The surface that this nanobody covered on its target, a DJ-1/PfpI domain-containing protein from Bacillus, consisted of a largely hydrophobic helical face and a neighbouring loop with exposed backbone. All structures and outcomes here were computed rather than measured, so each verdict on binding is a prediction from a modelled interface score.

Target sequence: MKKILLFVYPTFAEFEITVATALLKKKYEIITAGLTKEMIISETGLQVQPHIELSEVRVEEYEGIIIPGGDEIHMKEAKPLFQLFVNFLSKEN

Starting nanobody: QVQLVESGGGLVQAGGSLRLSCAASGFTFSSSIMAWYRQAPGKEREWVAAILVQLGLTKYADSVKGRFTISRDNAKNTVYLQMNSLKPEDTAVYYCYVLTRGKYWGQGTQVTVSA

Structure prediction before any mutation:
Amino acid sequence: MKKILLFVYPTFAEFEITVATALLKKKYEIITAGLTKEMIISETGLQVQPHIELSEVRVEEYEGIIIPGGDEIHMKEAKPLFQLFVNFLSKEN
Amino acid sequence: QVQLVESGGGLVQAGGSLRLSCAASGFTFSSSIMAWYRQAPGKEREWVAAILVQLGLTKYADSVKGRFTISRDNAKNTVYLQMNSLKPEDTAVYYCYVLTRGKYWGQGTQVTVSA
Repeated sequence: MKKILLFVYPTFAEFEITVATALLKKKYEIITAGLTKEMIISETGLQVQPHIELSEVRVEEYEGIIIPGGDEIHMKEAKPLFQLFVNFLSKEN
Repeated sequence: QVQLVESGGGLVQAGGSLRLSCAASGFTFSSSIMAWYRQAPGKEREWVAAILVQLGLTKYADSVKGRFTISRDNAKNTVYLQMNSLKPEDTAVYYCYVLTRGKYWGQGTQVTVSA
């Protein structure tokens, strides 16, 4: 089972990831995660419902991650995600 | 294709400093988590430091905190490891690593710290 985690947050720049996710879905399941499960509005106004919230992420299940660009104020929601991945990286060799 | 090219390794006396560089291409640099790992002879590869490139957030292994600094230059798509107060125990091959749409490794650069 191959999964890619896509982190979403208010005003994320969806155009930066759209082509990549279209290509990746041919081989991977794309799982969207937000800080919570609340609806996210992208930079251009797309409504995105996350599949899961951050507390449900098990990092070892994922082959990769996509963290889109966006408003820096809202991008700071990635701090808990970064810590989660660092804990995993520190245990891998 | 993703490419990571490390440079800056070499021989240095204990207490000295060295700066490693990792030039990156083939992926969106700003949307990645990048890291340094190292592997000493006969030991398992170990994590050293990580950076969330977009925000410049950093984390370090306890063994290098206060001595090593990871940083990036977005204009050059390059990550650095500044290594100060080097010890013989820091002798290893240092690998650049990126987590993006997959997990990718560089080929490594040798750092040797003599007593």

Numbering runs sequentially along each chain. At the start, the binder's CDR1 and CDR3 reached the target's loop at Ile65 and Ile67, while CDR2 and framework residues lay along the helix bearing Phe82 and Leu89.

The variant I51G/L55N was far inferior to the starting design by the score. Binder Ile51 had only grazed target Phe82, while Leu55 had rested on target Glu72 and Met75. No reliable pose emerged, so any loosening of CDR2 by glycine remained conjecture.

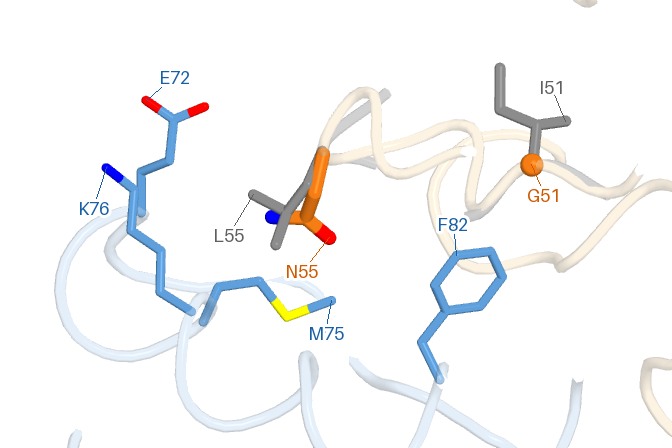
L55N and I51G are laid onto the earlier pose near target Glu72, Met75 and Phe82, with old side chains gray, new ones orange and target residues blue. The close-ups each come from a single predicted structure, whose polar contacts are dashed; some don't hold up in repeat predictions, and the text doesn't count them.

L52F/R101Y was superior by the score and became the current lead. Binder Phe52 kept leucine's contact with target Phe82 and added Ala78, while position 101 moved from target Leu24 to Ile66. Aromatic rings plausibly suited these nonpolar patches, but neither change was tested alone.

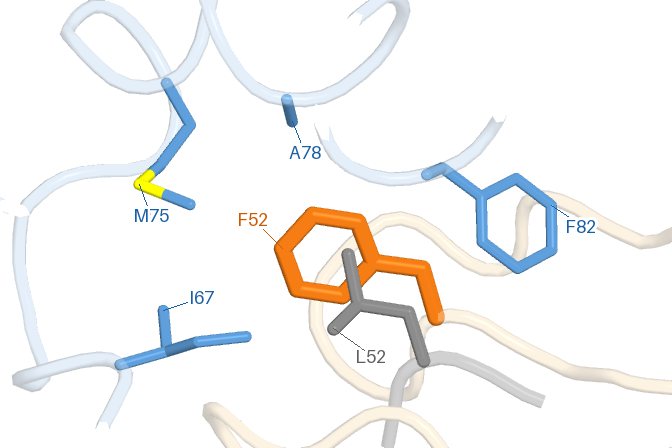
L52F is shown with target Ile67, Met75, Ala78 and Phe82.

A35P/L57Y proved inferior to the current lead. Both positions kept their target partners, Leu89 for Pro35 and Lys79 and Phe82 for Tyr57. However, binder Tyr37 lost its hydrogen bond to the target's Leu89 backbone and some nearby packing disappeared, perhaps because proline distorted the supporting strand.

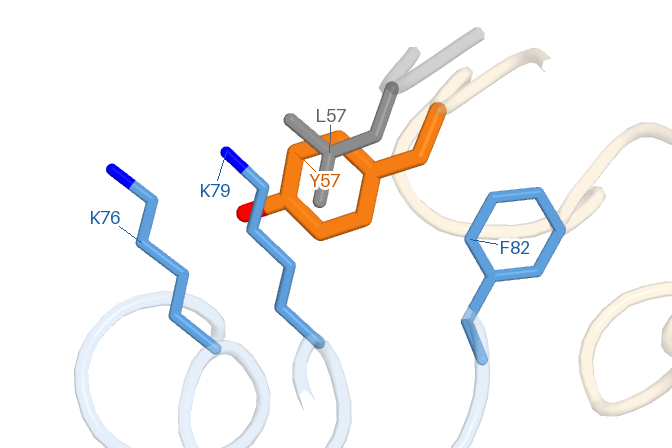
L57Y appears beside target Lys76, Lys79 and Phe82.

With Q54I/L99V/Y101R, the result was far inferior by the score. Binder Gln54 had hydrogen-bonded to the backbone of target Gly70, Leu99 had covered target Gly64, Ile65 and Phe88, and Tyr101 had met target Ile66. The variant could not be placed confidently, although valine's shorter reach was one possible cause.

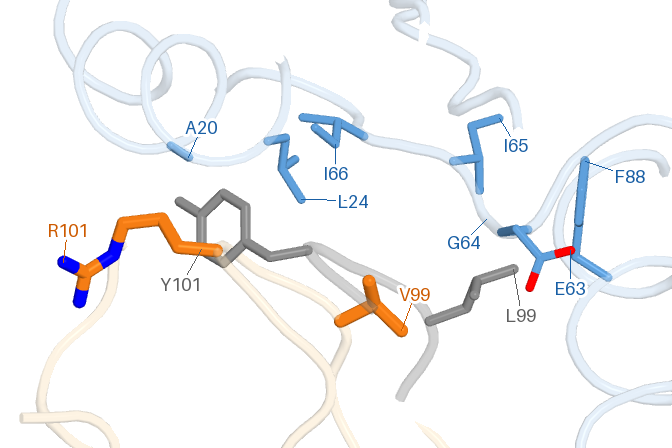
L99V and Y101R are drawn with target Leu24, Gly64, Ile65, Ile66 and Phe88.

Q54A/Y101R scored about level with the current lead and was not kept. Binder Ala54 gave up the bond to target Gly70 and merely brushed Ile73, while Arg101 returned from target Ile66 to Leu24. Neither that bond nor the tyrosine appeared essential.

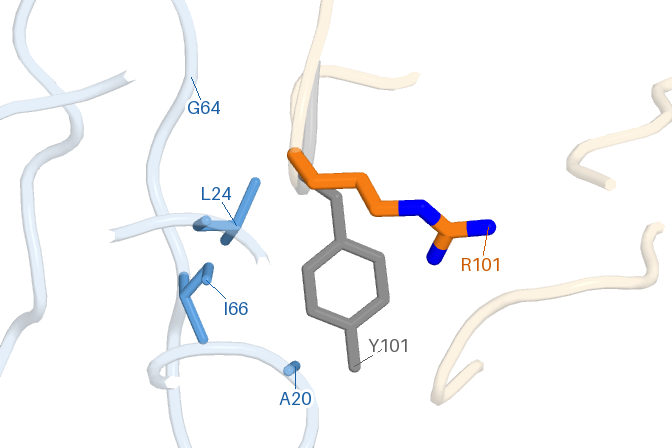
Y101R is shown among target Ala20, Leu24 and Ile66.

The pair F52H/K103F was far inferior and yielded no dependable pose. Binder Phe52 had pressed against target Ala78 and Phe82, whereas Lys103 had sat loosely near target Glu63 and Glu92. A more polar ring on the hydrophobic patch, or a lost positive charge near those acids, could have been responsible.

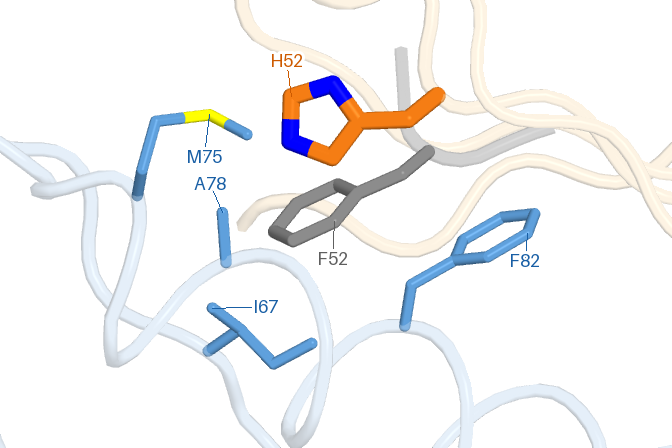
F52H is pictured with target Ile67, Ala78 and Phe82.

S30R/F52L left the score essentially unchanged, and the current lead stood. Binder Arg30 skimmed target Ile67, where serine had made no steady contact. Leu52 held target Phe82 and exchanged Ala78 for Ile67, suggesting that an aliphatic side chain could also serve there.

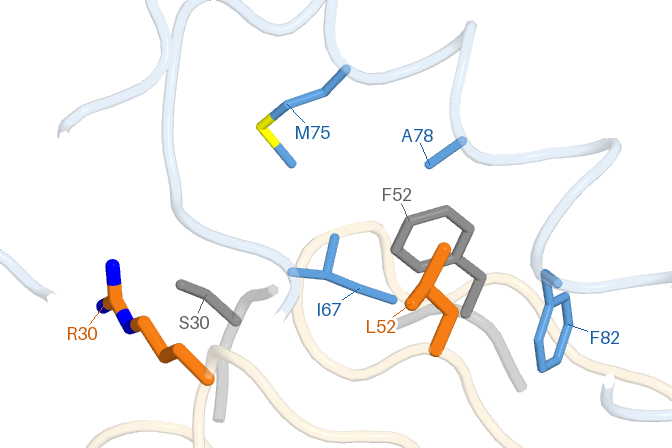
F52L and S30R appear with target Ile67, Ala78 and Phe82.

Q54A/L55S was superior by the score and was carried forward. Binder Ala54 again traded the bond to target Gly70 for a faint touch on Ile73, and Ser55 lay against target Met75 as leucine had. These contacts did not explain the gain.

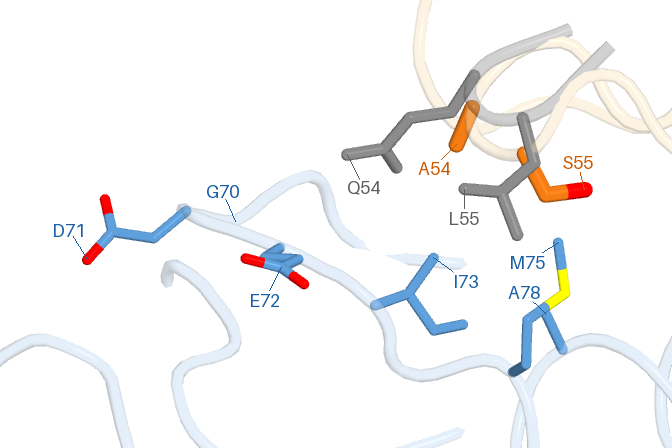
L55S and Q54A are shown near target Gly70, Ile73 and Met75.

Against this lead, I33N/S55P was far inferior. Binder Ile33 had nestled among target Ile67, Phe82 and Phe85, with Ser55 on target Met75. No trustworthy pose was found; an amide in that hydrophobic cluster and a proline constraining CDR2 were both plausible liabilities.

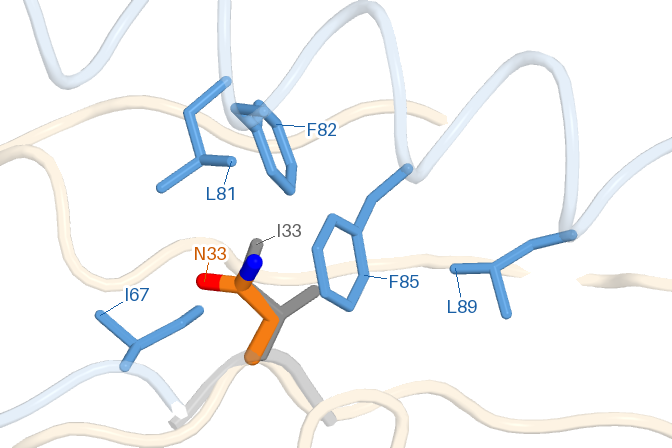
I33N is laid onto the earlier pose beside target Ile67, Phe82 and Phe85.

By the score, S31L/G102A was far inferior to the current lead. Binder Ser31 had touched target Ile67 and hydrogen-bonded to its backbone, whereas leucine, which has no hydroxyl, lay on target Gly69 and Gly70. Binder Ala102 lost glycine's light contact with target Glu63 and Gly64, and Phe52 came away from target Ile67.

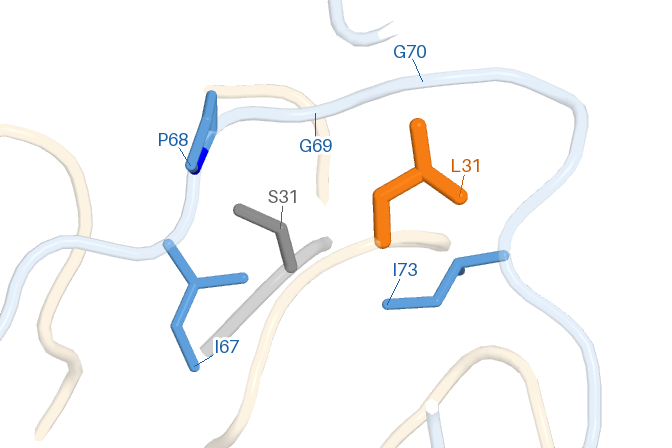
S31L is drawn against target Ile67, Gly69 and Gly70.

S31F/T100W also came out far inferior. Binder Phe31 shifted from target Ile67 to Gly69 and Gly70. Trp100 lost threonine's main-chain hydrogen bond with target Ile65 and only grazed Glu16 and Ile67. The added bulk probably kept the two backbones from pairing.

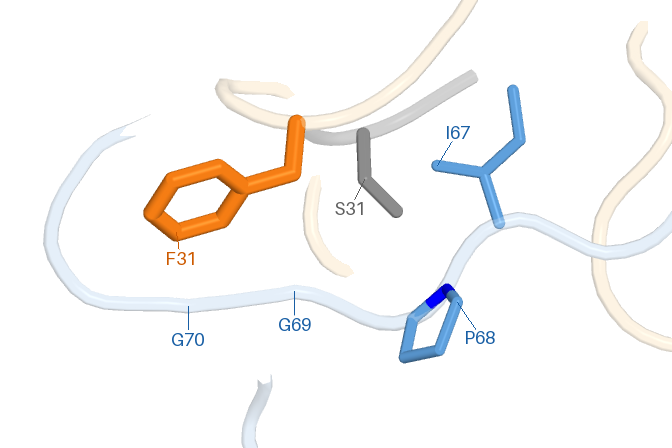
S31F is shown along the target loop from Ile67 to Gly70.

The triple change S31I/I33L/A35F was far inferior by the score. Binder Ile31 still touched target Ile67 but made no hydrogen bond, and Leu33 kept target Phe82 and Phe85 while losing Ile67. Phe35 pressed on target Val86 and Leu89, where alanine had scarcely reached Leu89, and apparently crowded binder Tyr37 and Trp47 off that leucine.

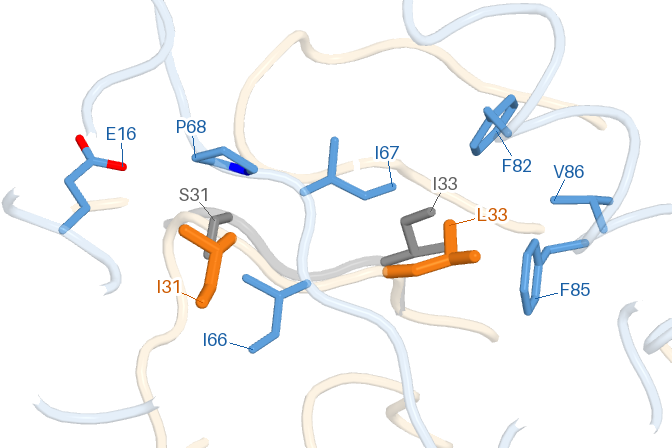
S31I and I33L appear near target Ile67, Phe82 and Phe85, with the old binder laid onto the new pose.

S31G/L99G gave a far inferior score. Binder Gly31 lost serine's hold on target Ile67, and Gly99 retained only traces of leucine's packing against target Ile65 and Phe85. The main-chain bond from binder Thr100 to target Ile65 also vanished, suggesting that the removed side chains had helped align the loops.

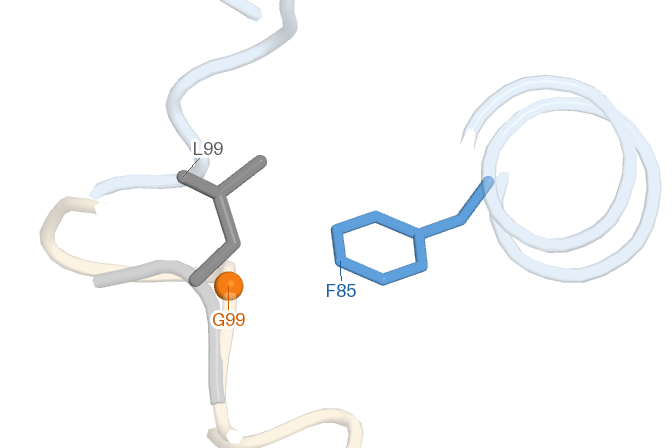
L99G is shown by target Phe85, with the old binder laid onto the new pose.

S30R/I33L/A54M was superior by the score and took over as the current lead. Binder Leu33 kept target Ile67 and Phe85 while exchanging Phe82 for Ile65. Met54 reached target Tyr9 and Ile73, where alanine had hardly touched the latter, and position 30 still had no steady partner. Wider hydrophobic coverage was a likely reason, though no single change could be credited.

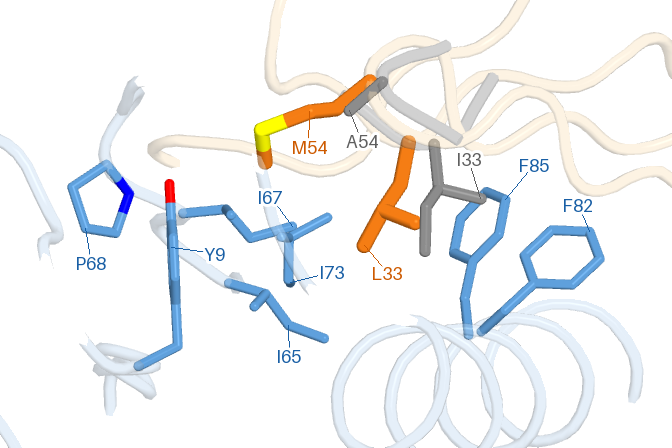
I33L and A54M are pictured with target Tyr9, Ile65, Ile67, Ile73 and Phe85.

S55L/L99R/K103R was inferior to that lead. Binder Leu55 firmed up serine's light contacts with target Ile73, Met75 and Ala78. Arg99 bonded to the target backbone at Val59 and Tyr62 and formed a salt bridge with Glu92, while Arg103 kept lysine's bridge to target Glu92 and added one to Glu63. Yet position 99 no longer covered target Phe85 and Phe88, and polar contacts, which must compete with water, may not have repaid that loss.

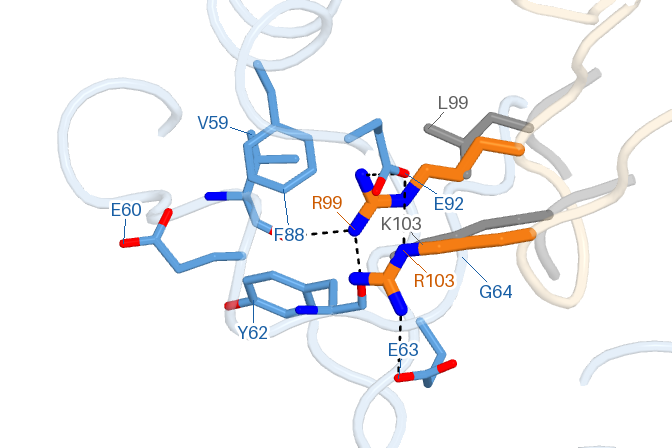
L99R and K103R are drawn with target Tyr62, Glu63, Phe88 and Glu92.

For S31W/F52Y/T100E, the score was far inferior. Binder Trp31 left target Ile67 for Glu16 and Gly69, and Glu100 lost the bond to target Ile65. Tyr52 stayed on the target helix but released Ile67 and Ile73. Together, these shifts suggested a poorer fit to the loop.

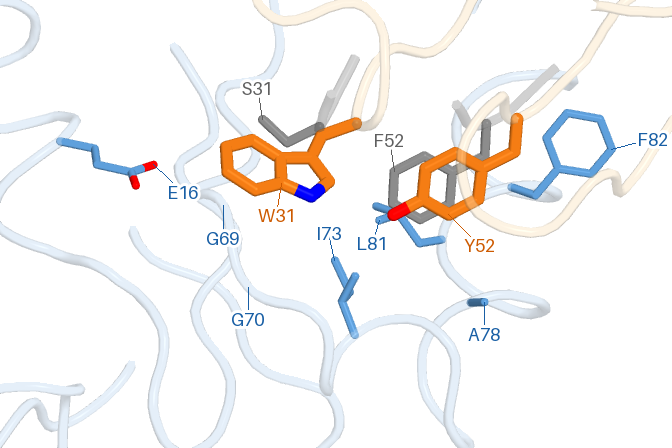
F52Y and S31W appear among target Glu16, Gly69, Ala78, Leu81 and Phe82.

M34P/S55T/L99N was likewise far inferior. Binder Asn99 only brushed target Gly64 and Phe85, where leucine had packed broadly, and Pro34 lost methionine's slight touch on target Phe85. Thr55 made the same faint contacts as serine. Binder Ser31 also let go of target Ile67, possibly because proline reshaped CDR1.

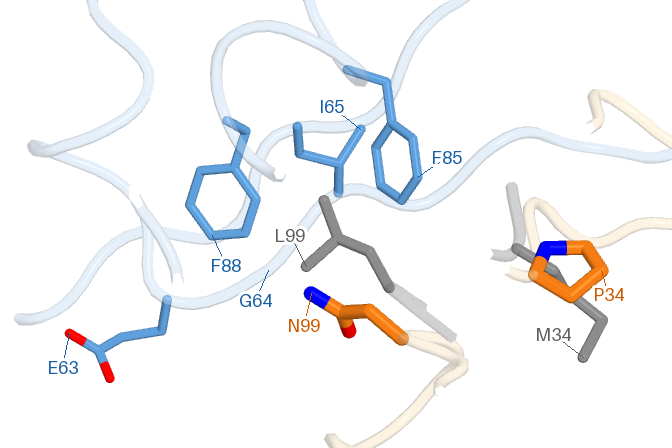
L99N and M34P are shown with target Gly64, Ile65, Phe85 and Phe88.

A50Y/T58F ranked as far inferior by the score. Binder Ala50 had fitted against target Phe82 and Phe85, but tyrosine lay on Val86 and Leu89 instead, and Phe58 lost threonine's marginal contact with target Phe82. Binder Leu33 slid from target Ile65 and Ile67 to Leu89, as though extra bulk had displaced the nanobody.

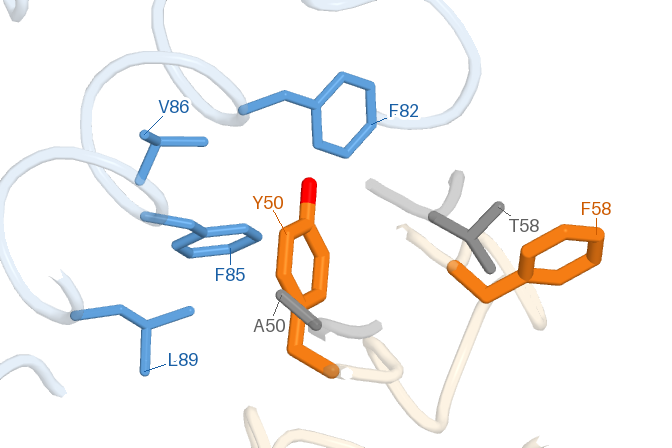
A50Y and T58F are drawn beside target Phe82, Phe85, Val86 and Leu89.

L33S/F52M/T100P was far inferior to the current lead and had no reliable pose. Binder Leu33 and Phe52 had together spanned the target's hydrophobic surface from Ile65 to Phe85, and Thr100 had paired with the target's Ile65 backbone. Serine offers little nonpolar surface and proline lacks a backbone NH, so several anchors may have failed together.

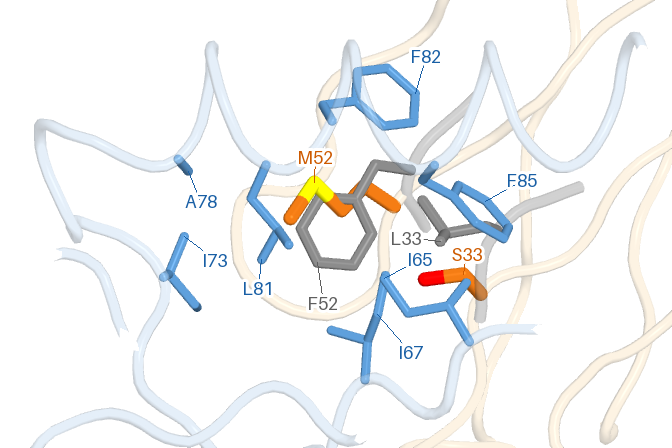
F52M and L33S are pictured with target Ile65, Ile67, Phe82 and Phe85.

The best design overall carried S30R/I33L/L52F/Q54M/L55S/R101Y relative to the start. It was far superior to the starting nanobody by the score, and its interface was confidently predicted.

Final nanobody: QVQLVESGGGLVQAGGSLRLSCAASGFTFRSSLMAWYRQAPGKEREWVAAIFVMSGLTKYADSVKGRFTISRDNAKNTVYLQMNSLKPEDTAVYYCYVLTYGKYWGQGTQVTVSA

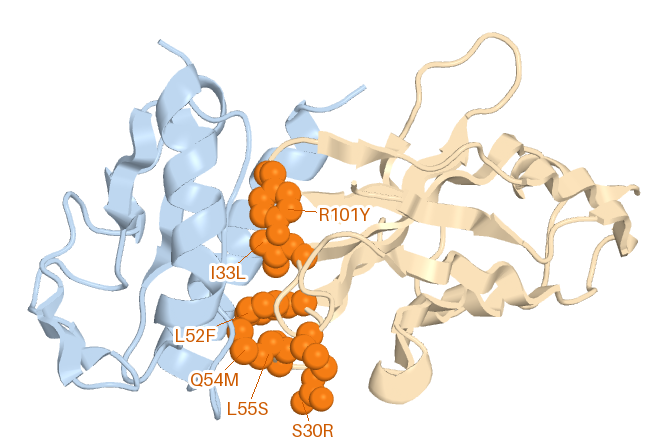
The whole final complex is shown with the target pale blue, the binder pale orange and side chains that differ from the start as orange spheres.

The predictions favored a binder that held both the target's loop and its hydrophobic helix. On the loop, they favored the small polar binder residues Ser31 and Thr100, hydrogen-bonded to the backbone of target Ile67 and Ile65 respectively. Between loop and helix they favored nonpolar binder side chains: leucine or isoleucine at 33, phenylalanine or leucine at 52, and leucine at 99 against target Phe85 and Phe88. Small alanines at binder positions 35 and 50 appeared to leave room for the helix, with framework Tyr37 and Trp47 closing around target Leu89.

The binder's rim seemed more tolerant. Met54 extended to target Tyr9 and Ile73, serine sufficed at 55, position 101 accepted tyrosine or arginine, and Lys103 complemented target Glu63 and Glu92. Because changes always came in groups, the cautions were inferences: the predictions disfavored replacing binder Ser31 or Thr100, adding bulk at 35 or 50, putting polar residues at 33, 52 or 99, shortening Leu99, and introducing proline or glycine into the binding loops.